Side-chain requirements of a minibinder directed at flagellar protein FliS2

The surface of flagellar protein FliS2 covered by the binder was largely helical, with leucine, methionine, valine and tryptophan side chains interspersed among charged ones. The binder, a minibinder of 94 residues, met this surface mainly through its fifth and sixth helices, with further contacts from the third. All structures and binding effects described here were computed, and none was measured.

Target sequence: MMELDLNELNGLSKEELLLMLVDGTVKYTNISKVALLNKDYLKAHNELVRVQNIFTELMVTLDQSVGQWAKDMYKVYEFIKHELVKADINKDIKIIDDILPIVEQIRDTWHEVYNKL

Starting binder sequence: SAIRRSFEELERLAAGRDPKAFEEVEALLRAYEREPDPAEKRKLRRQISERLPKYFDVDPEARAAFIALFGGLVLEAIPLETLQRFVRRFYIDR

Folding the sequences together gives this model.
């Protein structure tokens, strides 16, 4: 069981911290799907909100002046956040299935950035 | 830096095309690396983005370097403490 404490957190690089966030988006989106399949709507809600909060933070920090790539990323984050809200309200697994490949692509994009370091 | 290495790879893949554009972007990157003021760094990131040649959309090898360059610029713009706060909230605080 992985637990992160404050000392471990303070030892991580920016790159490692960002990778943890995007890895979490994929992990907890999948957990919310399993929760929905099991009709555990409280757990599904909590995990979907967790993912929404990560995307909100990614959106807030995204410097769109970096260019069109950054502006497009902001729109993708906004779209996913909106779809996660709809999936939670409607308990709709199909919405999760539709966006999960996009969430995975975001995670993979940041791993690609990391691997170039 | 990863940003510098990614720029150099794009320049290599350009194979001598647009030498003035790459010269201008390199000068902007040097200024960016020395600039301490976040607001001025933001302006320099925009200028780098605007001046880099755009033909890598058709070259898969250039796409990886392009993503690394712009992803690196985005990541560099985020303060370390900000990312620490986000991870703490997500992994440590409920």
């Amino acid at each position: 069981m992985m637990e992160l404490d404050l000392n471990e957190l303070n030892g991580l690089s920016k790159e490692e911290l960002l990778l943890m966030l995007v890895d979490g988006t994929v992990k907890y989106t999948n957990i919310s799907k399993v929760a929905l399949l099991n009709k555990d709507y409280l757990k599904a809600h909590n995990e979907l909100v967790r993912v929404q909060n990560i995307f909100t933070e990614l959106m807030v920090t995204l410097d769109q002046s970096v260019g069109q790539w950054a502006k497009d990323m902001y729109k993708v984050y906004e779209f996913i956040k909106h779809e996660l809200v709809k999936a939670d309200i409607n308990k709709d697994i199909k919405i999760i299935d539709d966006i999960l490949p996009i969430v995975e692509q975001i995670r993979d994009t940041w791993h690609e950035v990391y691997n170039k370091l | 830096s990863a940003i510098r290495r990614s720029f150099e790879e794009l320049e290599r893949l350009a194979a001598g095309r647009d030498p003035k554009a790459f010269e201008e972007v390199e000068a902007l990157l040097r200024a960016y690396e020395r600039e301490p003021d976040p607001a001025e760094k933001r302006k320099l990131r925009r200028q780098i983005s605007e001046r880099l040649p755009k033909y890598f959309d058709v070259d898969p090898e250039a796409r990886a370097a392009f993503i690394a360059l712009f992803g690196g610029l985005v990541l560099e713009a985020i303060p370390l403490e900000t990312l620490q706060r986000f991870v703490r909230r997500f992994y440590i605080d409920r």

Each mutant was built on, and compared with, the best design then available, termed the reference. The starting binder was the first reference.

1. As a variant of the reference, G71I was predicted to be a far weaker binder of the target. Gly71, in the binder's fifth helix, had only grazed Trp69, Trp110 and Val113 of the target. With isoleucine there, no reliable bound arrangement emerged, suggesting that this close approach left little room for a branched side chain.

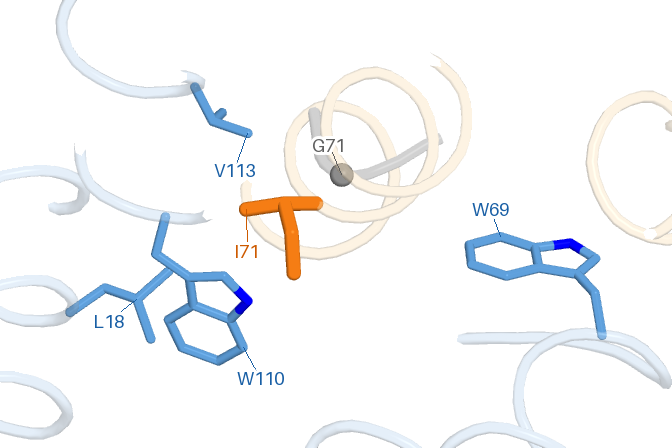
The G71I site, with the old residue in gray, the new side chain in orange, and target residues Leu18, Trp69, Trp110 and Val113 in blue. These views use one predicted model apiece and draw its polar contacts as dashes; some don't hold up in repeat predictions, and the text doesn't count them.

2. Together, F66G, L75E, R88H and Y91H left the modelled hold on the target much looser, and the binder shifted. In the fifth helix, position 66 had no persistent target contact before or after, while Glu75 gained a hydrogen bond to target Tyr114 but brought a charge beside target Leu18. In the sixth, His88 kept target Leu6 but lost Leu9, and His91 traded the tyrosine's packing on target Met2 and Met20 for contacts with Glu3 and Arg50. Lost nonpolar packing may have outweighed the new polar bonds, although no single mutation could be blamed.

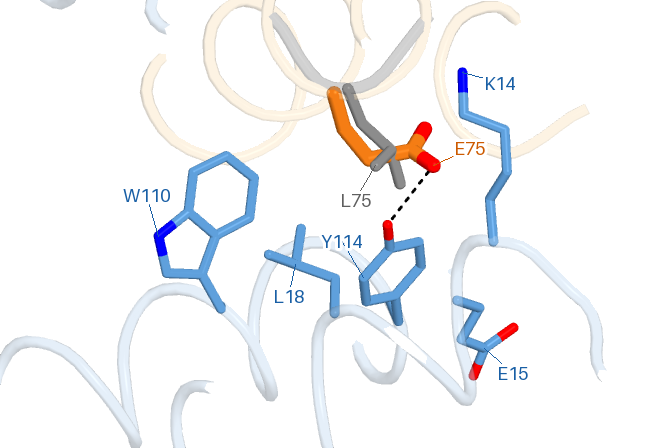
The L75E mutation, shown with target Lys14, Glu15, Leu18, Trp110 and Tyr114.

3. Judged against the reference, the combination of A2D, I67V, Q84M and Y91R conferred greatly diminished predicted binding. Binder Ala2 had rested on target Leu117, and Tyr91 had packed on target Met2 and Met20, whereas Ile67 and Gln84 made only glancing contacts. The mutant could not be placed with confidence. Introducing charges at two nonpolar contacts was a plausible cause, but the mutations were not separated.

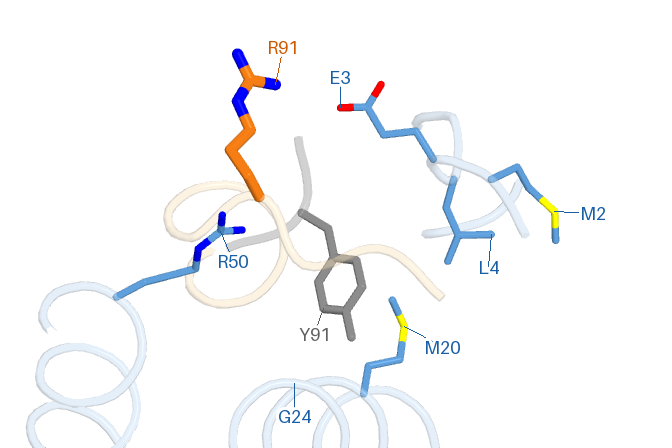
The Y91R mutation, shown with target residues including Met2, Glu3, Met20 and Arg50.

4. V74H, when compared with the reference, produced much looser computed binding. Val74, in the binder's fifth helix, had sat against target Leu62, Val66, Trp69 and Trp110, and the mutant gave no dependable complex. A flat, polar imidazole was presumably ill suited to this hydrophobic cluster.

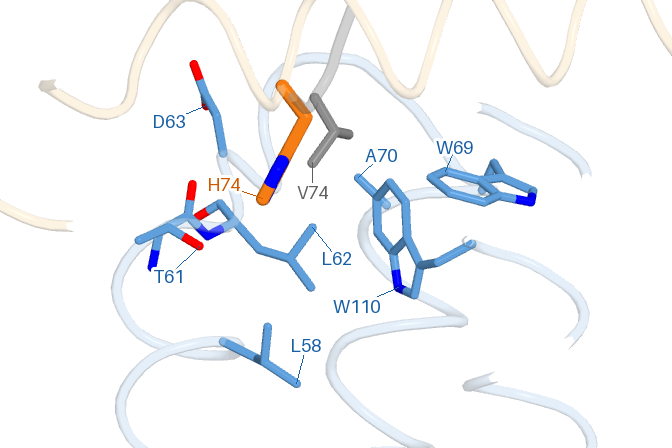
The V74H mutation, shown with target residues including Leu62, Trp69 and Trp110.

5. G71F was predicted to impair binding severely. Unlike the glycine, the phenylalanine packed on target Thr109 and Trp110, but binder Val74 lost its contacts with target Trp69 and Trp110. Binder Phe90 gained target Leu21 and Glu57, evidently without compensating. Taken with G71I, this suggested that bulk at position 71 held the fifth helix away from the tryptophans.

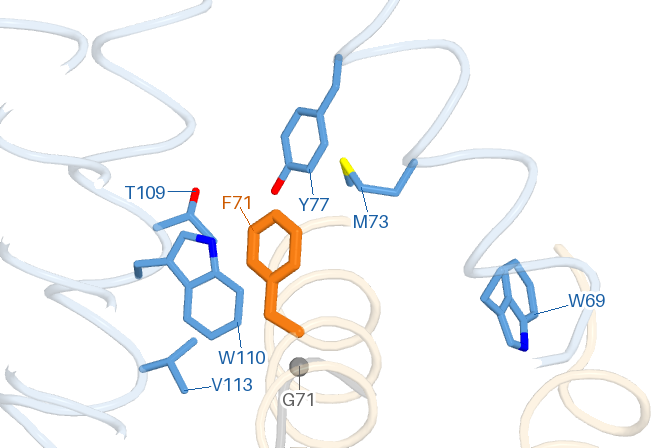
The G71F mutation, shown with target residues including Trp69, Thr109 and Trp110.

6. The model suggested that F70I, V74I, L75I and I92F together left affinity for the target higher than before. In the fifth helix, Ile70 preserved the packing on target Val66 and Trp69, Ile74 added target Ala70 to the valine's contacts, and Ile75 reached target Trp110 while keeping Lys14, Glu15 and Leu18. In the sixth, Phe92 retained only target Leu4, losing Asp5, Leu6 and Leu9. Fuller aliphatic packing around the tryptophans was a reasonable explanation, although individual contributions were unresolved. This mutant became the reference, with all four mutations carried forward.

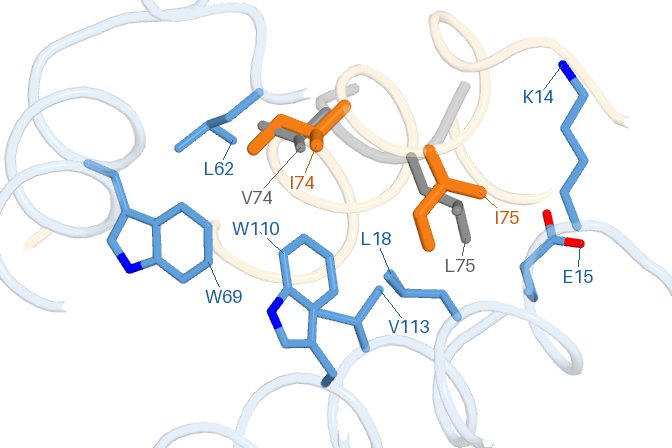
The V74I and L75I mutations, shown with target residues including Leu18, Leu62, Trp69 and Trp110.

7. As a variant of the new reference, L83F was computed to be a far weaker binder. Leu83, in the sixth helix, had packed on target Lys14 and Leu17. Phenylalanine kept these and added target Leu18 and Leu21, and binder Ile75 gained a backbone hydrogen bond to target Lys14. The contacts therefore did not explain the loss, though the rigid ring may have crowded a site that suited leucine.

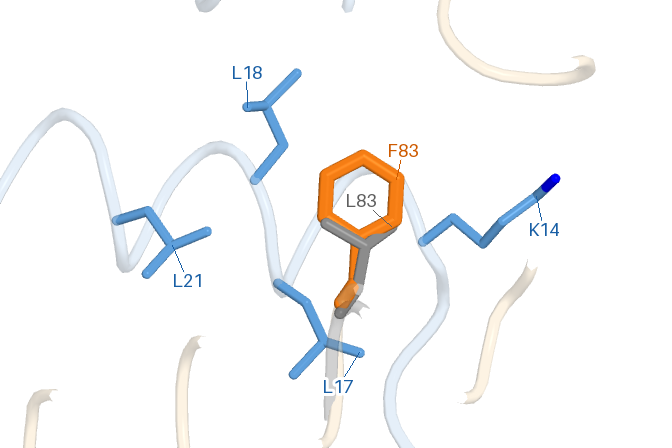
The L83F mutation, shown with target Lys14, Leu17, Leu18 and Leu21.

8. R5K left the predicted hold on the target essentially as it was. Arg5, in the binder's first helix, had merely brushed target Leu117, and lysine made no lasting contact. An exchange preserving positive charge at the periphery apparently mattered little, and the reference was retained.

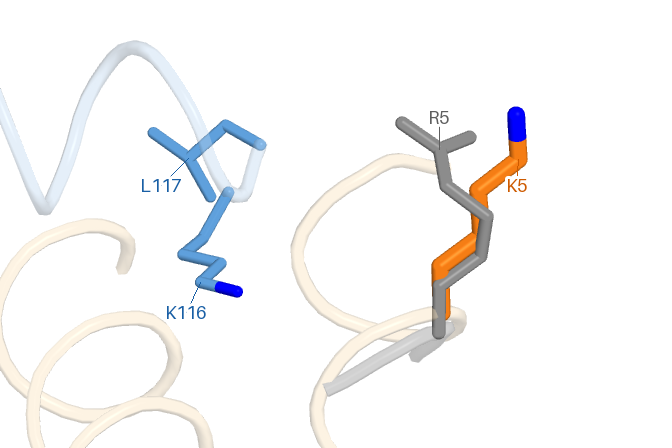
The R5K mutation, shown with target Lys116 and Leu117.

9. Judged against the reference, R45K, A64N, A68V and P79T jointly conferred sharply diminished binding in the model, which found no convincing placement. Arg45, in the third helix, had formed a salt bridge with target Asp63 and packed on Val66. In the fifth, Ala68 had packed on target Lys116, with Ala64 lying near it, while the loop residue Pro79 skirted target Lys14. An altered salt bridge, crowding at the alanines or a more flexible loop could each have contributed.

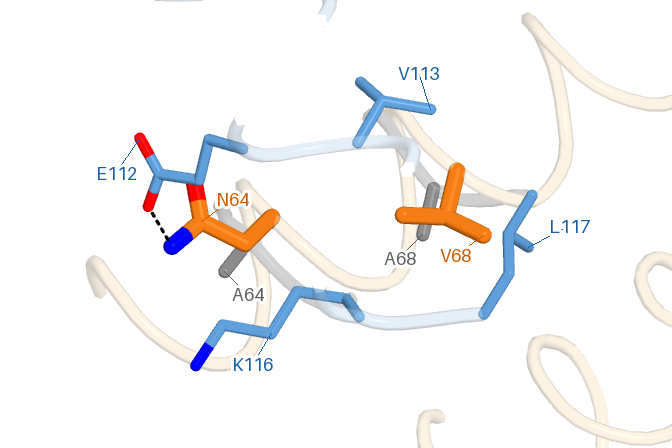
The A68V and A64N mutations, shown with target Glu112, Val113, Lys116 and Leu117.

10. I78V, when compared with the reference, produced looser predicted binding. Both residues, in the loop between the fifth and sixth helices, made a backbone hydrogen bond to target Lys14 and packed on target Thr61. The unchanged contacts offered no explanation, although valine, one methylene smaller, may have filled the space less completely.

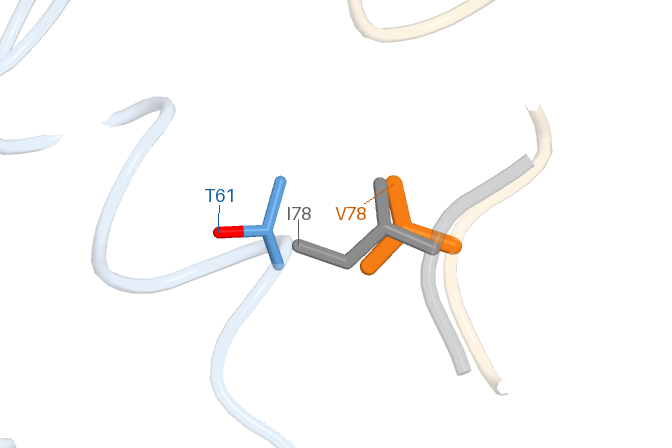
The I78V mutation, shown with target Thr61.

11. F66N probably impaired binding greatly, according to the model. Neither residue at this fifth-helix position contacted the target consistently, yet the binder moved. Its Arg42 and Arg45 lost salt bridges to target Asp63, and its Arg17 and Phe22 came to rest on target Trp69 and on Asp72 and Val76, respectively. Phe66 may thus have supported the binder's own fold, a reading compatible with the shift in the mutant containing F66G.

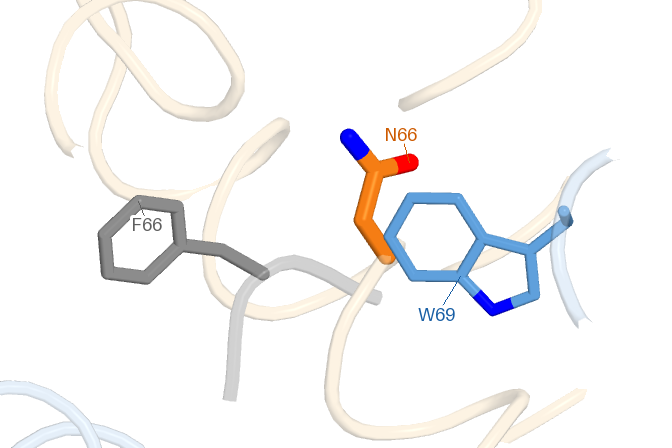
The F66N mutation, with the old binder laid onto the new pose and target Trp69 shown.

12. The model suggested that S49R, L73Q, E76I and F86Y together left affinity far lower than before. Ser49, in the third helix, had hydrogen-bonded to the backbone of target Val66, whereas Arg49, in a displaced binder, paired with target Asp98. Gln73 gave up the leucine's packing on Val66 for contacts including a hydrogen bond to the backbone of target Asp63. Ile76 lost the backbone bond to target Lys14, and Tyr86 hydrogen-bonded to target Glu57 but left Thr61. The new polar bonds apparently did not make up for the displacement, whose cause could not be assigned.

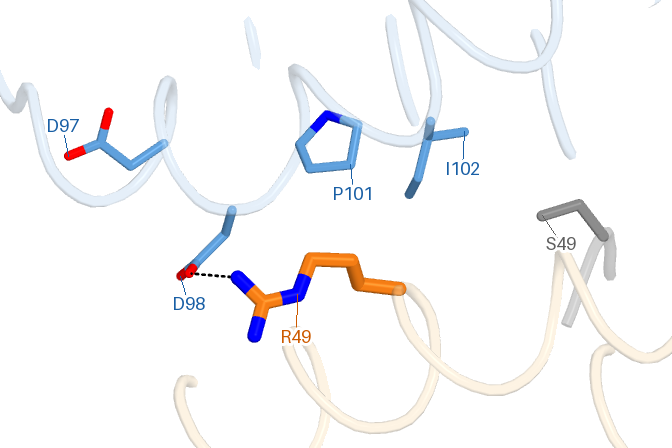
The S49R mutation, with the old binder laid onto the new pose and target Asp97, Asp98, Pro101 and Ile102 shown.

13. As a variant of the reference, F86L was predicted to be a stronger binder of the target. Leucine at this sixth-helix position kept the packing on target Leu21 and Glu57 and gave up Thr61, while binder Tyr91 gained contact with target Gly24. The smaller, more flexible side chain may have allowed the helix to settle more closely. F86L was carried forward into a new reference.

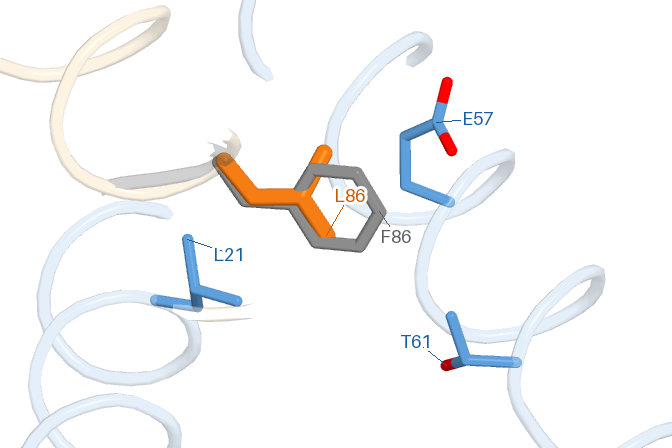
The F86L mutation, shown with target Leu21, Glu57 and Thr61.

14. E76K left the computed hold on the target much looser. Glu76, in the fifth helix, had made a backbone hydrogen bond to target Lys14, which the lysine scarcely reached. The binder shifted, and its Arg45 lost target Asp63 and Val66. Since the bond also disappeared in the mutant containing E76I, the acidic side chain may have helped position the backbone beside Lys14, with charge repulsion a possible further penalty here.

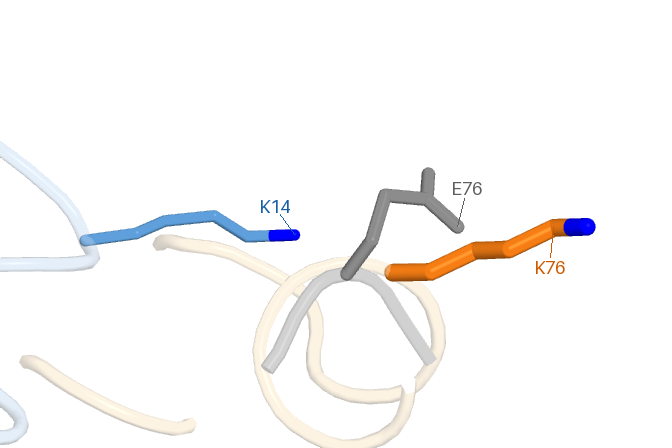
The E76K mutation, shown with target Lys14.

15. Judged against the reference, F90Y conferred diminished predicted binding. Tyr90, in the sixth helix, kept the phenylalanine's packing on target Asn53 and Ile54 and its backbone bond to Arg50, but lost Glu57 and the backbone bond to Tyr28. Binder Arg89 lost its salt bridge to target Glu57, and binder Tyr91 exchanged its bond to the backbone of target Met20 for one to Tyr28. Accommodating the added hydroxyl appeared to disturb the end of the helix.

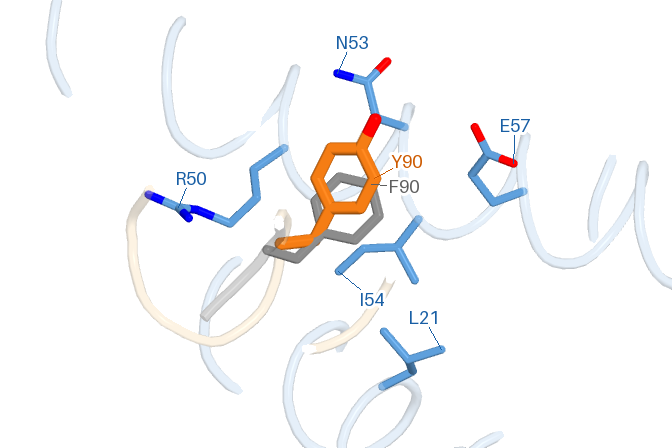
The F90Y mutation, shown with target Leu21, Arg50, Asn53, Ile54 and Glu57.

16. R42Q, when compared with the reference, produced roughly equivalent modelled binding. Arg42, in the third helix, had packed on target Asp63, and glutamine kept this contact and added a hydrogen bond. A positive charge seemed dispensable here, perhaps because binder Arg45 already paired with the aspartate. The mutation was not retained.

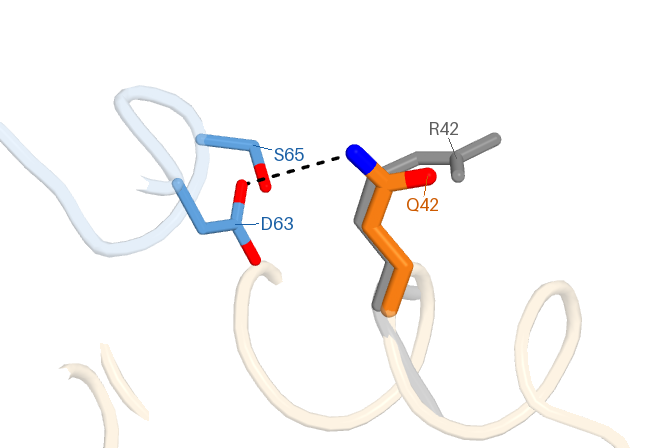
The R42Q mutation, shown with target Asp63 and Ser65.

The best design overall was mutant 13, which carried F70I, V74I, L75I, F86L and I92F. It was predicted to bind far better than the starting binder, and its interface was modelled with confidence. In that model, binder Phe92 lay against target Asp5, Leu6 and Leu9 as well as Leu4.

Final binder sequence: SAIRRSFEELERLAAGRDPKAFEEVEALLRAYEREPDPAEKRKLRRQISERLPKYFDVDPEARAAFIALIGGLIIEAIPLETLQRLVRRFYFDR

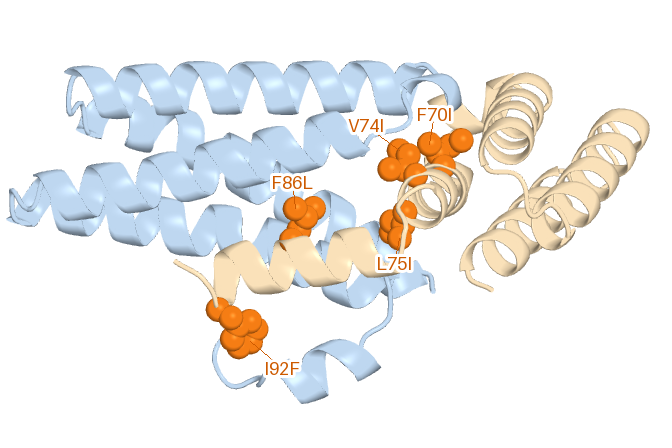
The whole final complex, with the target in pale blue, the binder in pale orange, and side chains that differ from the start as orange spheres.

For this target, the predictions favored two well-fitted hydrophobic contact regions. In the first, binder isoleucines 70, 74 and 75, supported as a group, covered target Leu18, Leu62, Val66, Trp69 and Trp110, with glycine preferred at 71 and isoleucine at 78. In the second, binder Leu83, Leu86 and Val87 lay along target Leu17, Met20 and Leu21, followed by Phe90 against target Ile54 and Tyr91 against target Met20 and Gly24. The favored design also kept Glu76 beside target Lys14, salt bridges from binder Arg45 and Arg89 to target Asp63 and Glu57, and Phe66, presumably for structural support. Binder positions 5 and 42 tolerated the polar replacements tried. The predictions argued against bulk at 71, histidine at 74, phenylalanine in place of leucine at 83 or 86, positive charge at 76, a hydroxyl on the ring at 90, and small or polar residues at 66. Additional contacts alone were not a reliable sign of better predicted binding.